The starting design is an antibody Fv directed at an HTH rpiR-type domain-containing protein from Lentibacillus sp. CBA3610.

Target sequence: MDVVNHFNDNTINLTVLMEQYKNTFTKSEQKLYNYITNNFEQIVYQSLTEIAIDCQVGEATVLRFCRKLGYKGYQEFKLALARELLVREKKRQ

Starting design: VH: EVQLQQSGAELVRPGASVKLSCTTSGFDIDLLIVHWVKQRPEQGLEWIGRLVAFEGDTKYDPKFQGKATITVDTSSNTAYLHLSSLTSEDTAVYYCDGETDDTDFRYWGPGTSVTVSS VL: DIVMTQSPSSLTVTTGEKVTMTCKSSQSLEEGDNNDNFLTWYQQKPGQSPKLLIYWGSNRASGVPDRFTGSGSGTDFTLSISGVQAEDLAVYYCQNTIRPPRTFGAGTKLELK

Folding the sequences together gives this model.
Amino acid sequence: MDVVNHFNDNTINLTVLMEQYKNTFTKSEQKLYNYITNNFEQIVYQSLTEIAIDCQVGEATVLRFCRKLGYKGYQEFKLALARELLVREKKRQ
Amino acid sequence: EVQLQQSGAELVRPGASVKLSCTTSGFDIDLLIVHWVKQRPEQGLEWIGRLVAFEGDTKYDPKFQGKATITVDTSSNTAYLHLSSLTSEDTAVYYCDGETDDTDFRYWGPGTSVTVSS
Amino acid sequence: DIVMTQSPSSLTVTTGEKVTMTCKSSQSLEEGDNNDNFLTWYQQKPGQSPKLLIYWGSNRASGVPDRFTGSGSGTDFTLSISGVQAEDLAVYYCQNTIRPPRTFGAGTKLELK
């Protein structure tokens, strides 16, 4: 087990982290995972309520998903996602 | 386990404001979605709004926009419901309800009675 | 906003009878393709706070007797009590728990003879 994965390290690739937990996701969490991986750029601008509506899941489901990945909530998860997007932009340049 | 404690009964005059409290014990309020629910005498339950405590995010039923404001003080594990411009229609019991990502962990507070009388 | 409609408004029965009450939502409470339904039932006994009874349409909360059964999906939900007992005197509420506003039904009052 990579010790760094459980410290909420902001340098961890979020895509890799989600792949590590993929087999533990419930059906609702899998639906959220699929939505997030296909809508990376949009997610950073969505509120908890908006993502819950778009994924047709409950707000508690979104929070549970984030906490399973080691984040305290959705805002902390979004910050990690935003950092990954910045890394992707730098690599394209 | 979550236990929710609510402030004591309020007797207030029309036009005043009141601030009700809901304190969590045995659980960090930052891990809760806190809901507030109104029940008028001999009436059903009305959802007022909810607070995602860690994020400070609130949503309200449109009927309570401008009437109710939900806030939190995470250092004291306490959520608040502020009711403004009170009228007789605000006479009710006000419940707080804590929700976690554990579905069996839905605890209701004992309620706070608010009576608005002239 | 999702409107929750409960019927009947009240029921009077004797102990041992089966009781059925309904809750209809104006929009689907089903979570996408998963068959999870974000419909919650509460029991409120006289003078008490509401108590969680059924979550996700059909799952009994911890400590709830087997005589309570939640069923239905999408927009149509049913709470059944097989063999009603004296302690079941209460008002039963359904609630949309999928997204705000988390509206309640008007309640079904159960009275015992």

Binder residues carry the prefix H: (heavy chain) or L: (light chain), target residues carry none, and numbering is sequential along each chain. All structures and effects on binding are computed estimates, presumably reasonable but not measured.

In the heavy chain, H:R50 forms a salt bridge with E59 and a hydrogen bond to T49, while H:E55 hydrogen-bonds to the backbone of Y74 and Q75. H:I33 rests on L63, H:F54 on K72, H:K59 on T49 and H:D101 on R64. In the light chain, L:E31 and L:N34 hydrogen-bond to S28, and L:F38, L:R99 and L:P100 lie against G58, I53 and E59, respectively.

## Step 1: L:I98M

With L:I98M, the binder is expected to bind more tightly. In CDR-L3, isoleucine only grazes V57, G58 and E59, whereas the longer, unbranched methionine settles against V57 and its backbone hydrogen-bonds to that of E59. L:R102 also gains a salt bridge with E59, suggesting a better-seated loop. This becomes the working design.

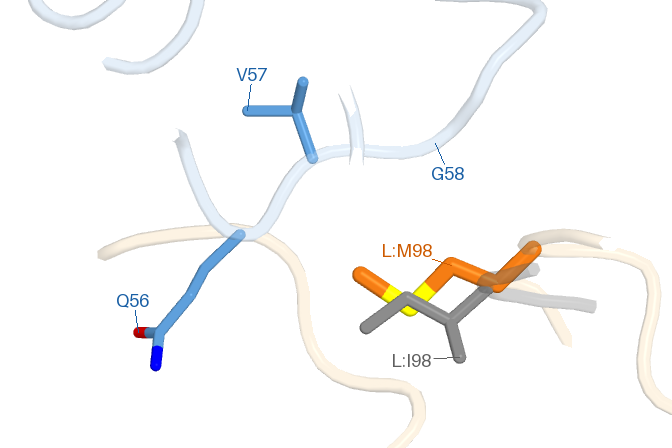
L:I98M beside Q56, V57 and G58, with the old side chain gray, the new one orange and target residues blue. Here and below, any dashes link polar atoms that lie close in one sampled model; the text goes by what most predictions agree on, which may be fewer bonds.

## Step 2: H:L31Y, H:R50L, L:D33N

The computed verdict on H:L31Y, H:R50L and L:D33N is reduced binding. The tyrosine gains contact with R67 and K72, and L:N33 stays marginal to K27. Leucine in CDR-H2, however, cannot replace arginine's bonds to T49 and E59, plausibly the main cost. The mutations are discarded.

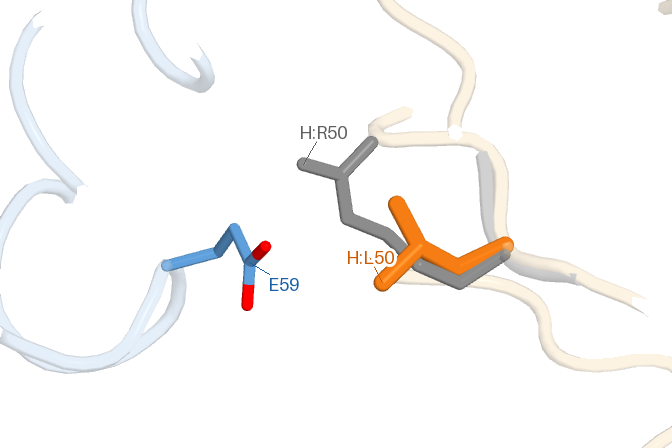
H:R50L near E59, with the old binder superimposed on the new pose.

## Step 3: L:E30S, L:N35D, L:R102Y

The prediction for L:E30S, L:N35D and L:R102Y reads as a probable loss in affinity. Neither CDR-L1 position touches the target steadily before or after, while L:Y102 replaces the salt bridge to E59 with a hydrogen bond. The binder shifts, and L:E31 lets go of S28 and V57. None of the three is kept.

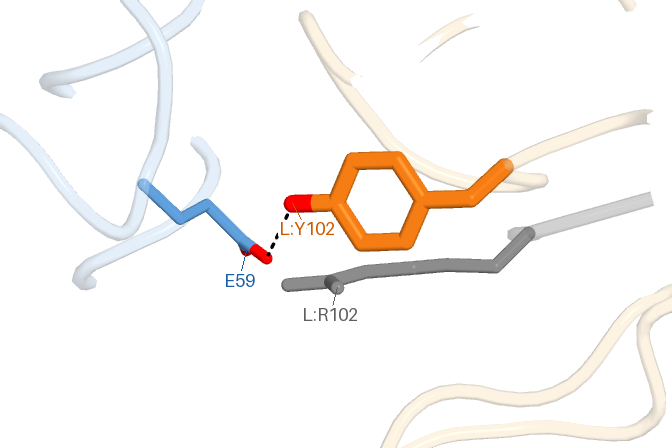
L:R102Y beside E59.

## Step 4: L:E31D

With L:E31D, the binder is expected to bind less tightly. This CDR-L1 glutamate hydrogen-bonds to S28, T61 and the backbone of G58. Aspartate keeps the charge but here merely brushes Q56, so the lost bonds probably explain the decline. The working design stands.

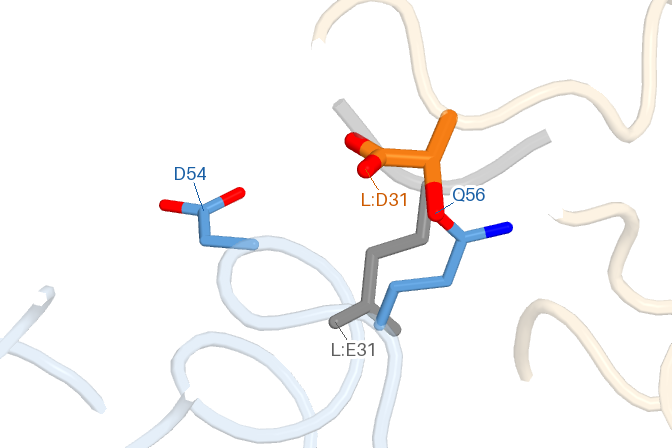
L:E31D near D54 and Q56, with the old binder superimposed on the new pose.

## Step 5: H:D57S, H:D101L, L:E31V

The modelled verdict on H:D57S, H:D101L and L:E31V is greatly reduced binding, and they are set aside. No reliable pose emerges, so only the old contacts offer clues. H:D57 scarcely reaches L48, but leucine cannot keep the salt bridge from H:D101 to R67, nor valine the side-chain hydrogen bonds of L:E31.

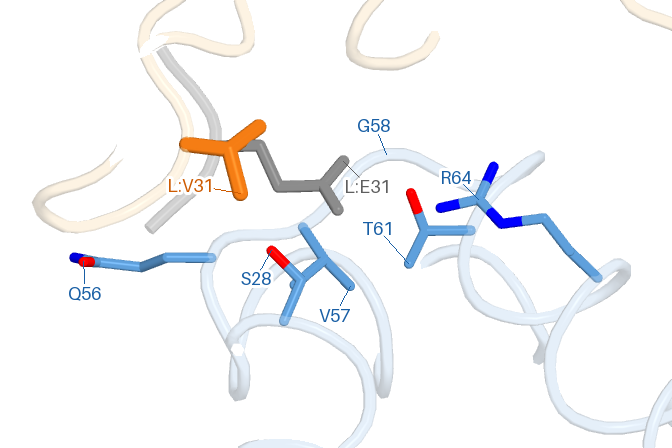
L:E31V laid onto the earlier pose, near S28, G58 and T61.

## Step 6: H:I33F, L:R99Y, L:R102Y

For H:I33F, L:R99Y and L:R102Y, the prediction points to a gain in affinity. In CDR-H1, the larger phenylalanine extends contact from L63 to E59 and A60. L:Y99 covers A52, I53 and E59 as arginine does, and L:Y102 again trades its salt bridge for a hydrogen bond. Broader aromatic packing may be responsible, although no mutation is isolated. All three enter the working design.

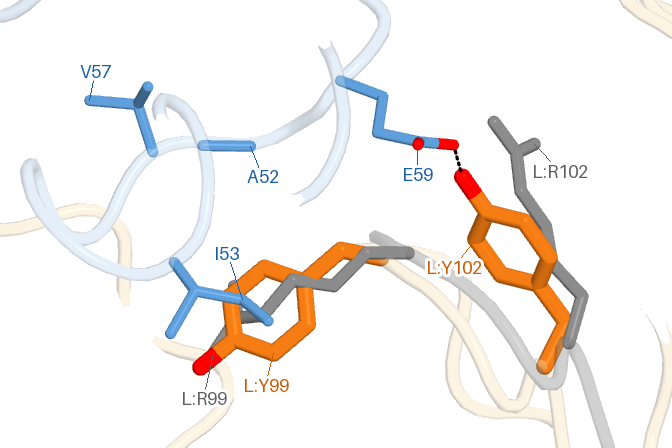
L:R99Y and L:R102Y with A52, I53, V57 and E59.

## Step 7: L:G32L, L:D33E, L:Y102F

With L:G32L, L:D33E and L:Y102F, weaker binding is expected. L:E33 gains a salt bridge with K31, but L:L32 finds no steady partner, and L:F102 lacks the hydroxyl that bonds to E59. Losing that bond, or glycine's flexibility, may outweigh the new charge pair. The set is dropped.

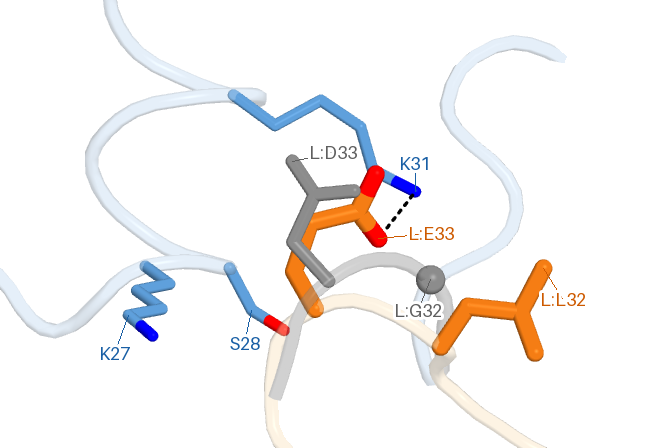
L:D33E and L:G32L near K27, S28 and K31.

## Step 8: H:D101G

The predicted verdict on H:D101G is essentially unchanged binding. This CDR-H3 aspartate lies against A60, R64 and R67 and forms a salt bridge with R67, whereas glycine only skims A60. The contacts do not explain why their loss costs so little. The working design keeps aspartate.

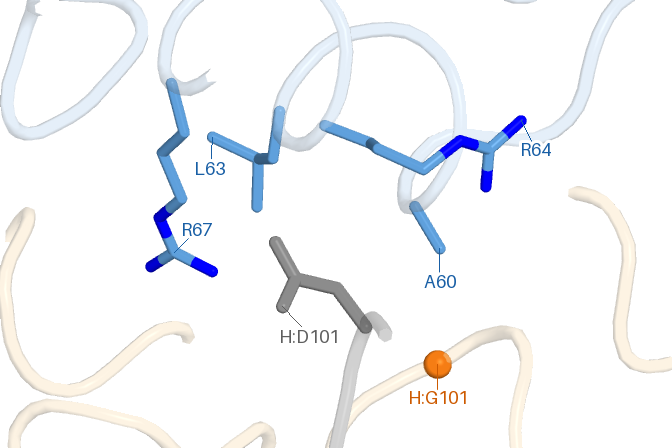
H:D101G beside A60, L63, R64 and R67.

## Step 9: L:E31L

The prediction for L:E31L suggests a large loss in affinity. Leucine rests on Q56 and V57 but gives up the hydrogen bonds to S28, T61 and G58. This cluster of hydroxyl and backbone groups apparently needs a polar partner, and the mutation is rejected.

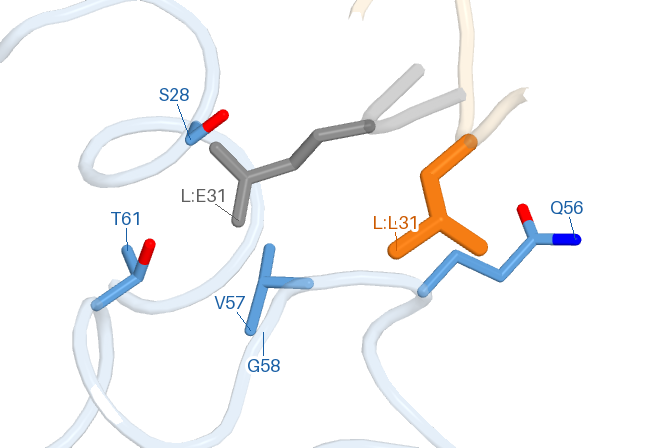
L:E31L among S28, Q56, V57, G58 and T61.

## Step 10: H:F54E, L:E31Y, L:D33Q

With H:F54E, L:E31Y and L:D33Q, the binder is expected to bind far less tightly, and it cannot be placed with confidence. The mutations remove the ring lying on K72 and G73, the carboxylate between S28 and T61, and the charge beside K27. Any of these could contribute, and none is adopted.

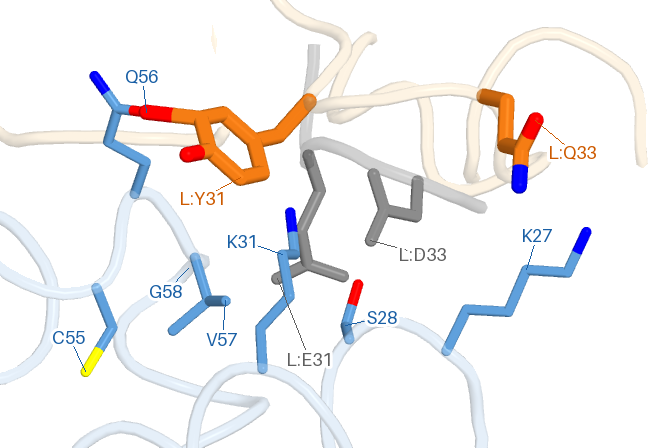
L:E31Y and L:D33Q near K27, S28, K31 and V57.

## Step 11: L:Y99G

The computed verdict on L:Y99G is sharply reduced binding. Tyrosine covers A52, I53 and E59, while glycine makes no lasting contact and may also loosen CDR-L3. Elsewhere, H:R50 loses its hydrogen bond to T49. The patch seems to need a substantial side chain, and tyrosine stays.

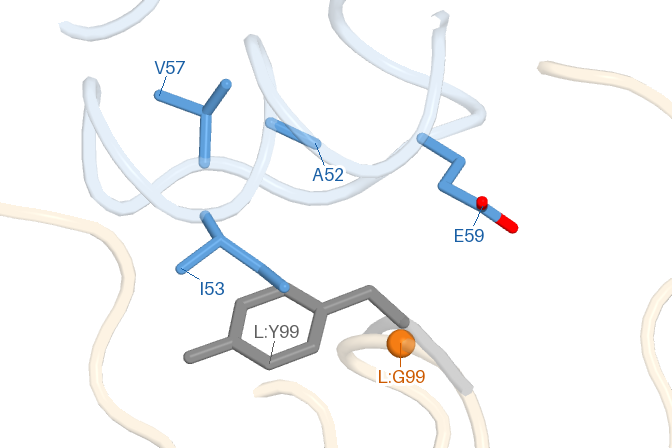
L:Y99G facing A52, I53, V57 and E59.

## Step 12: H:E55N

As modelled, H:E55N probably loses affinity. The CDR-H2 glutamate lies along G73, Y74 and Q75, bonding to the backbone of the latter two. Asparagine hardly reaches Q75, which suggests that length, charge or both matter. Glutamate is retained.

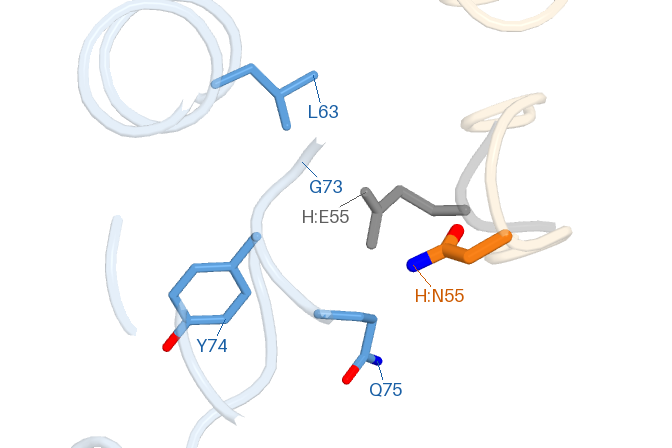
H:E55N beside L63, G73, Y74 and Q75.

## Step 13: H:D101M, L:N34K, L:P100K

With H:D101M, L:N34K and L:P100K, much weaker binding is expected, and no dependable pose is found. The changes remove the proline resting on T49 and E59 and the acid paired with R67, and add positive charge toward a surface bearing several basic residues. These effects cannot be separated, and the working design is unchanged.

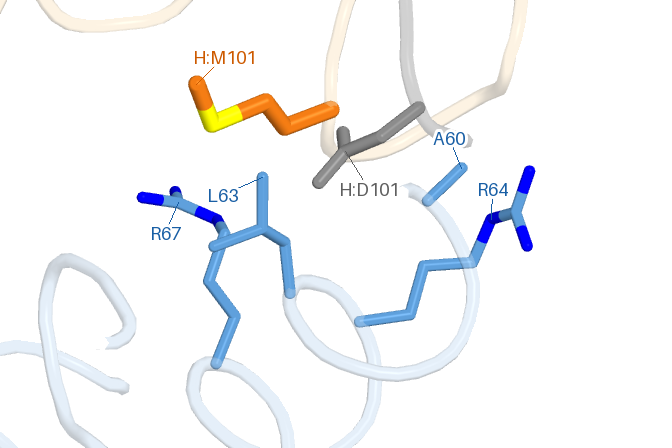
H:D101M with A60, L63, R64 and R67.

## Step 14: L:N34T, L:W56E, L:P100H

The predicted verdict on L:N34T, L:W56E and L:P100H is greatly reduced binding. Threonine gains packing on K27 and S28, the faint contact of L:W56 in CDR-L2 with R64 disappears, and histidine exchanges proline's packing for a hydrogen bond to E59. The binder shifts and sheds some heavy-chain contacts, which the new ones apparently do not repay. The mutations are discarded.

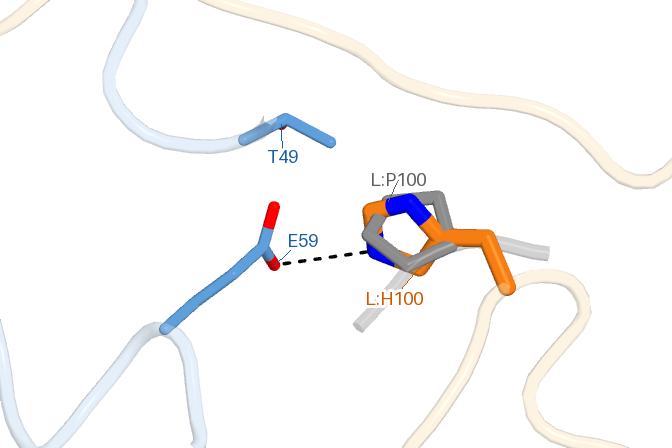
L:P100H beside T49 and E59.

## Step 15: H:R50K, H:F54T, L:Y102Q

For H:R50K, H:F54T and L:Y102Q, the prediction indicates a large loss in affinity. Lysine keeps the salt bridge with E59 but not the bond to T49, threonine touches K72 but not G73, and glutamine loses the hydrogen bond to E59. These partial losses plausibly add up, and none of the substitutions is kept.

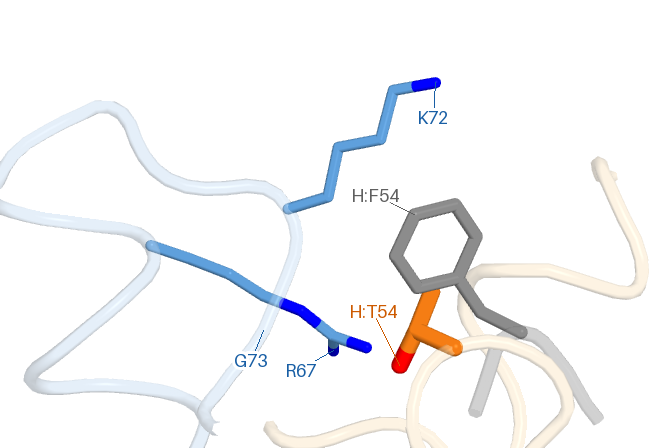
H:F54T near R67, K72 and G73.

## Step 16: L:P100Y

With L:P100Y, the binder is expected to bind far less tightly. Proline fits against T49 and E59, whereas the tyrosine variant yields no trustworthy pose. Proline's compactness or its restraint on the CDR-L3 backbone may be needed, consistent with steps 13 and 14. It remains in the working design.

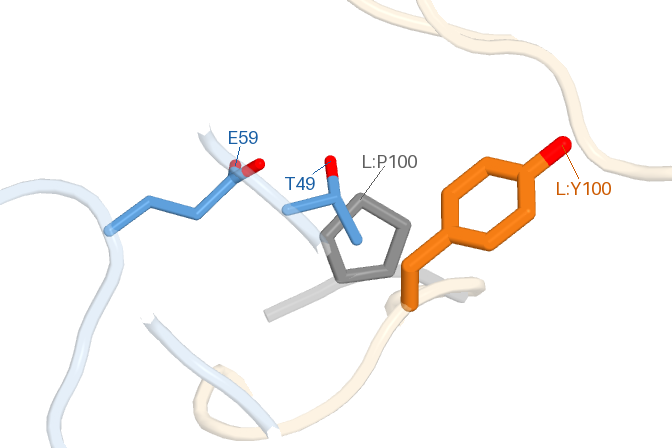
L:P100Y laid onto the earlier pose, beside T49 and E59.

## Step 17: H:E99M, L:E31D, L:N34D

The computed verdict on H:E99M, L:E31D and L:N34D is improved binding, and all three are carried forward. In contrast to step 4, L:D31 keeps the hydrogen bonds to S28, T61 and G58, and adds one from its own backbone to S28. Neither H:M99 nor L:D34 contacts the target steadily. They, or the mutations from step 6, may help position the shorter acid, but the gain cannot be assigned to one change.

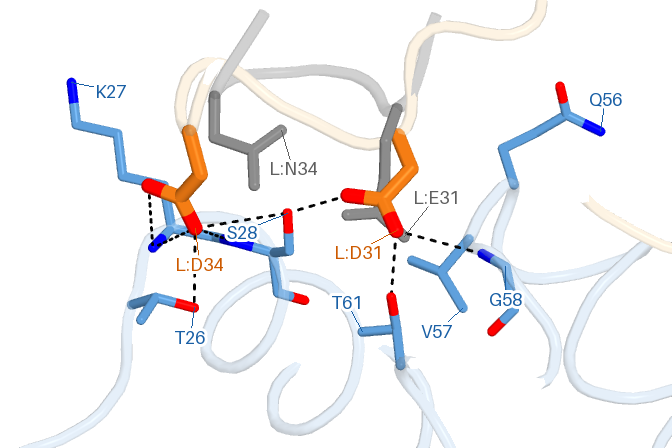
L:E31D and L:N34D near K27, S28, G58 and T61.

## What the target asks of a binder

The best design overall is that of step 17, which is predicted to bind far better than the start, through a confidently modelled interface. It carries H:I33F, H:E99M, L:E31D, L:N34D, L:I98M, L:R99Y and L:R102Y.

Final design: VH: EVQLQQSGAELVRPGASVKLSCTTSGFDIDLLFVHWVKQRPEQGLEWIGRLVAFEGDTKYDPKFQGKATITVDTSSNTAYLHLSSLTSEDTAVYYCDGMTDDTDFRYWGPGTSVTVSS VL: DIVMTQSPSSLTVTTGEKVTMTCKSSQSLEDGDDNDNFLTWYQQKPGQSPKLLIYWGSNRASGVPDRFTGSGSGTDFTLSISGVQAEDLAVYYCQNTMYPPYTFGAGTKLELK

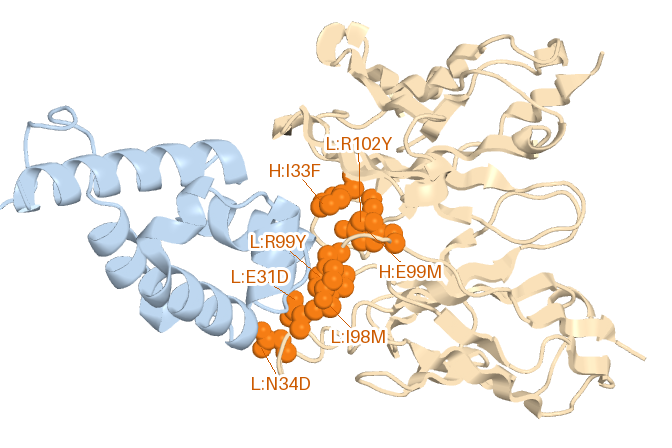
The final complex, with the target pale blue, the binder pale orange and side chains that differ from the start as orange spheres.

The predictions favor a binder that surrounds E59 with both polar partners and close packing. H:R50 supplies the salt bridge and L:Y102 a hydrogen bond, while H:F33 spans E59, A60 and L63, although the evidence for these three comes from combined mutations. Single mutations support methionine at L:98 against V57, a large side chain at L:99 over A52 and I53, and proline at L:100.

On either side, the predictions favor acids that accept hydrogen bonds. Glutamate at H:55 reaches the backbone of Y74 and Q75, next to the ring of H:F54 on K72 and G73. A carboxylate at L:31 engages S28, G58 and T61, with aspartate serving only in a suitable sequence context. By comparison, the salt bridge from H:D101 appears dispensable.

The changes to avoid, on these predictions, are hydrophobic residues at L:31, glycine at L:99, bulky replacements for L:P100, a shorter neutral residue at H:55, and any exchange of the bonds around E59 for new contacts at the rim.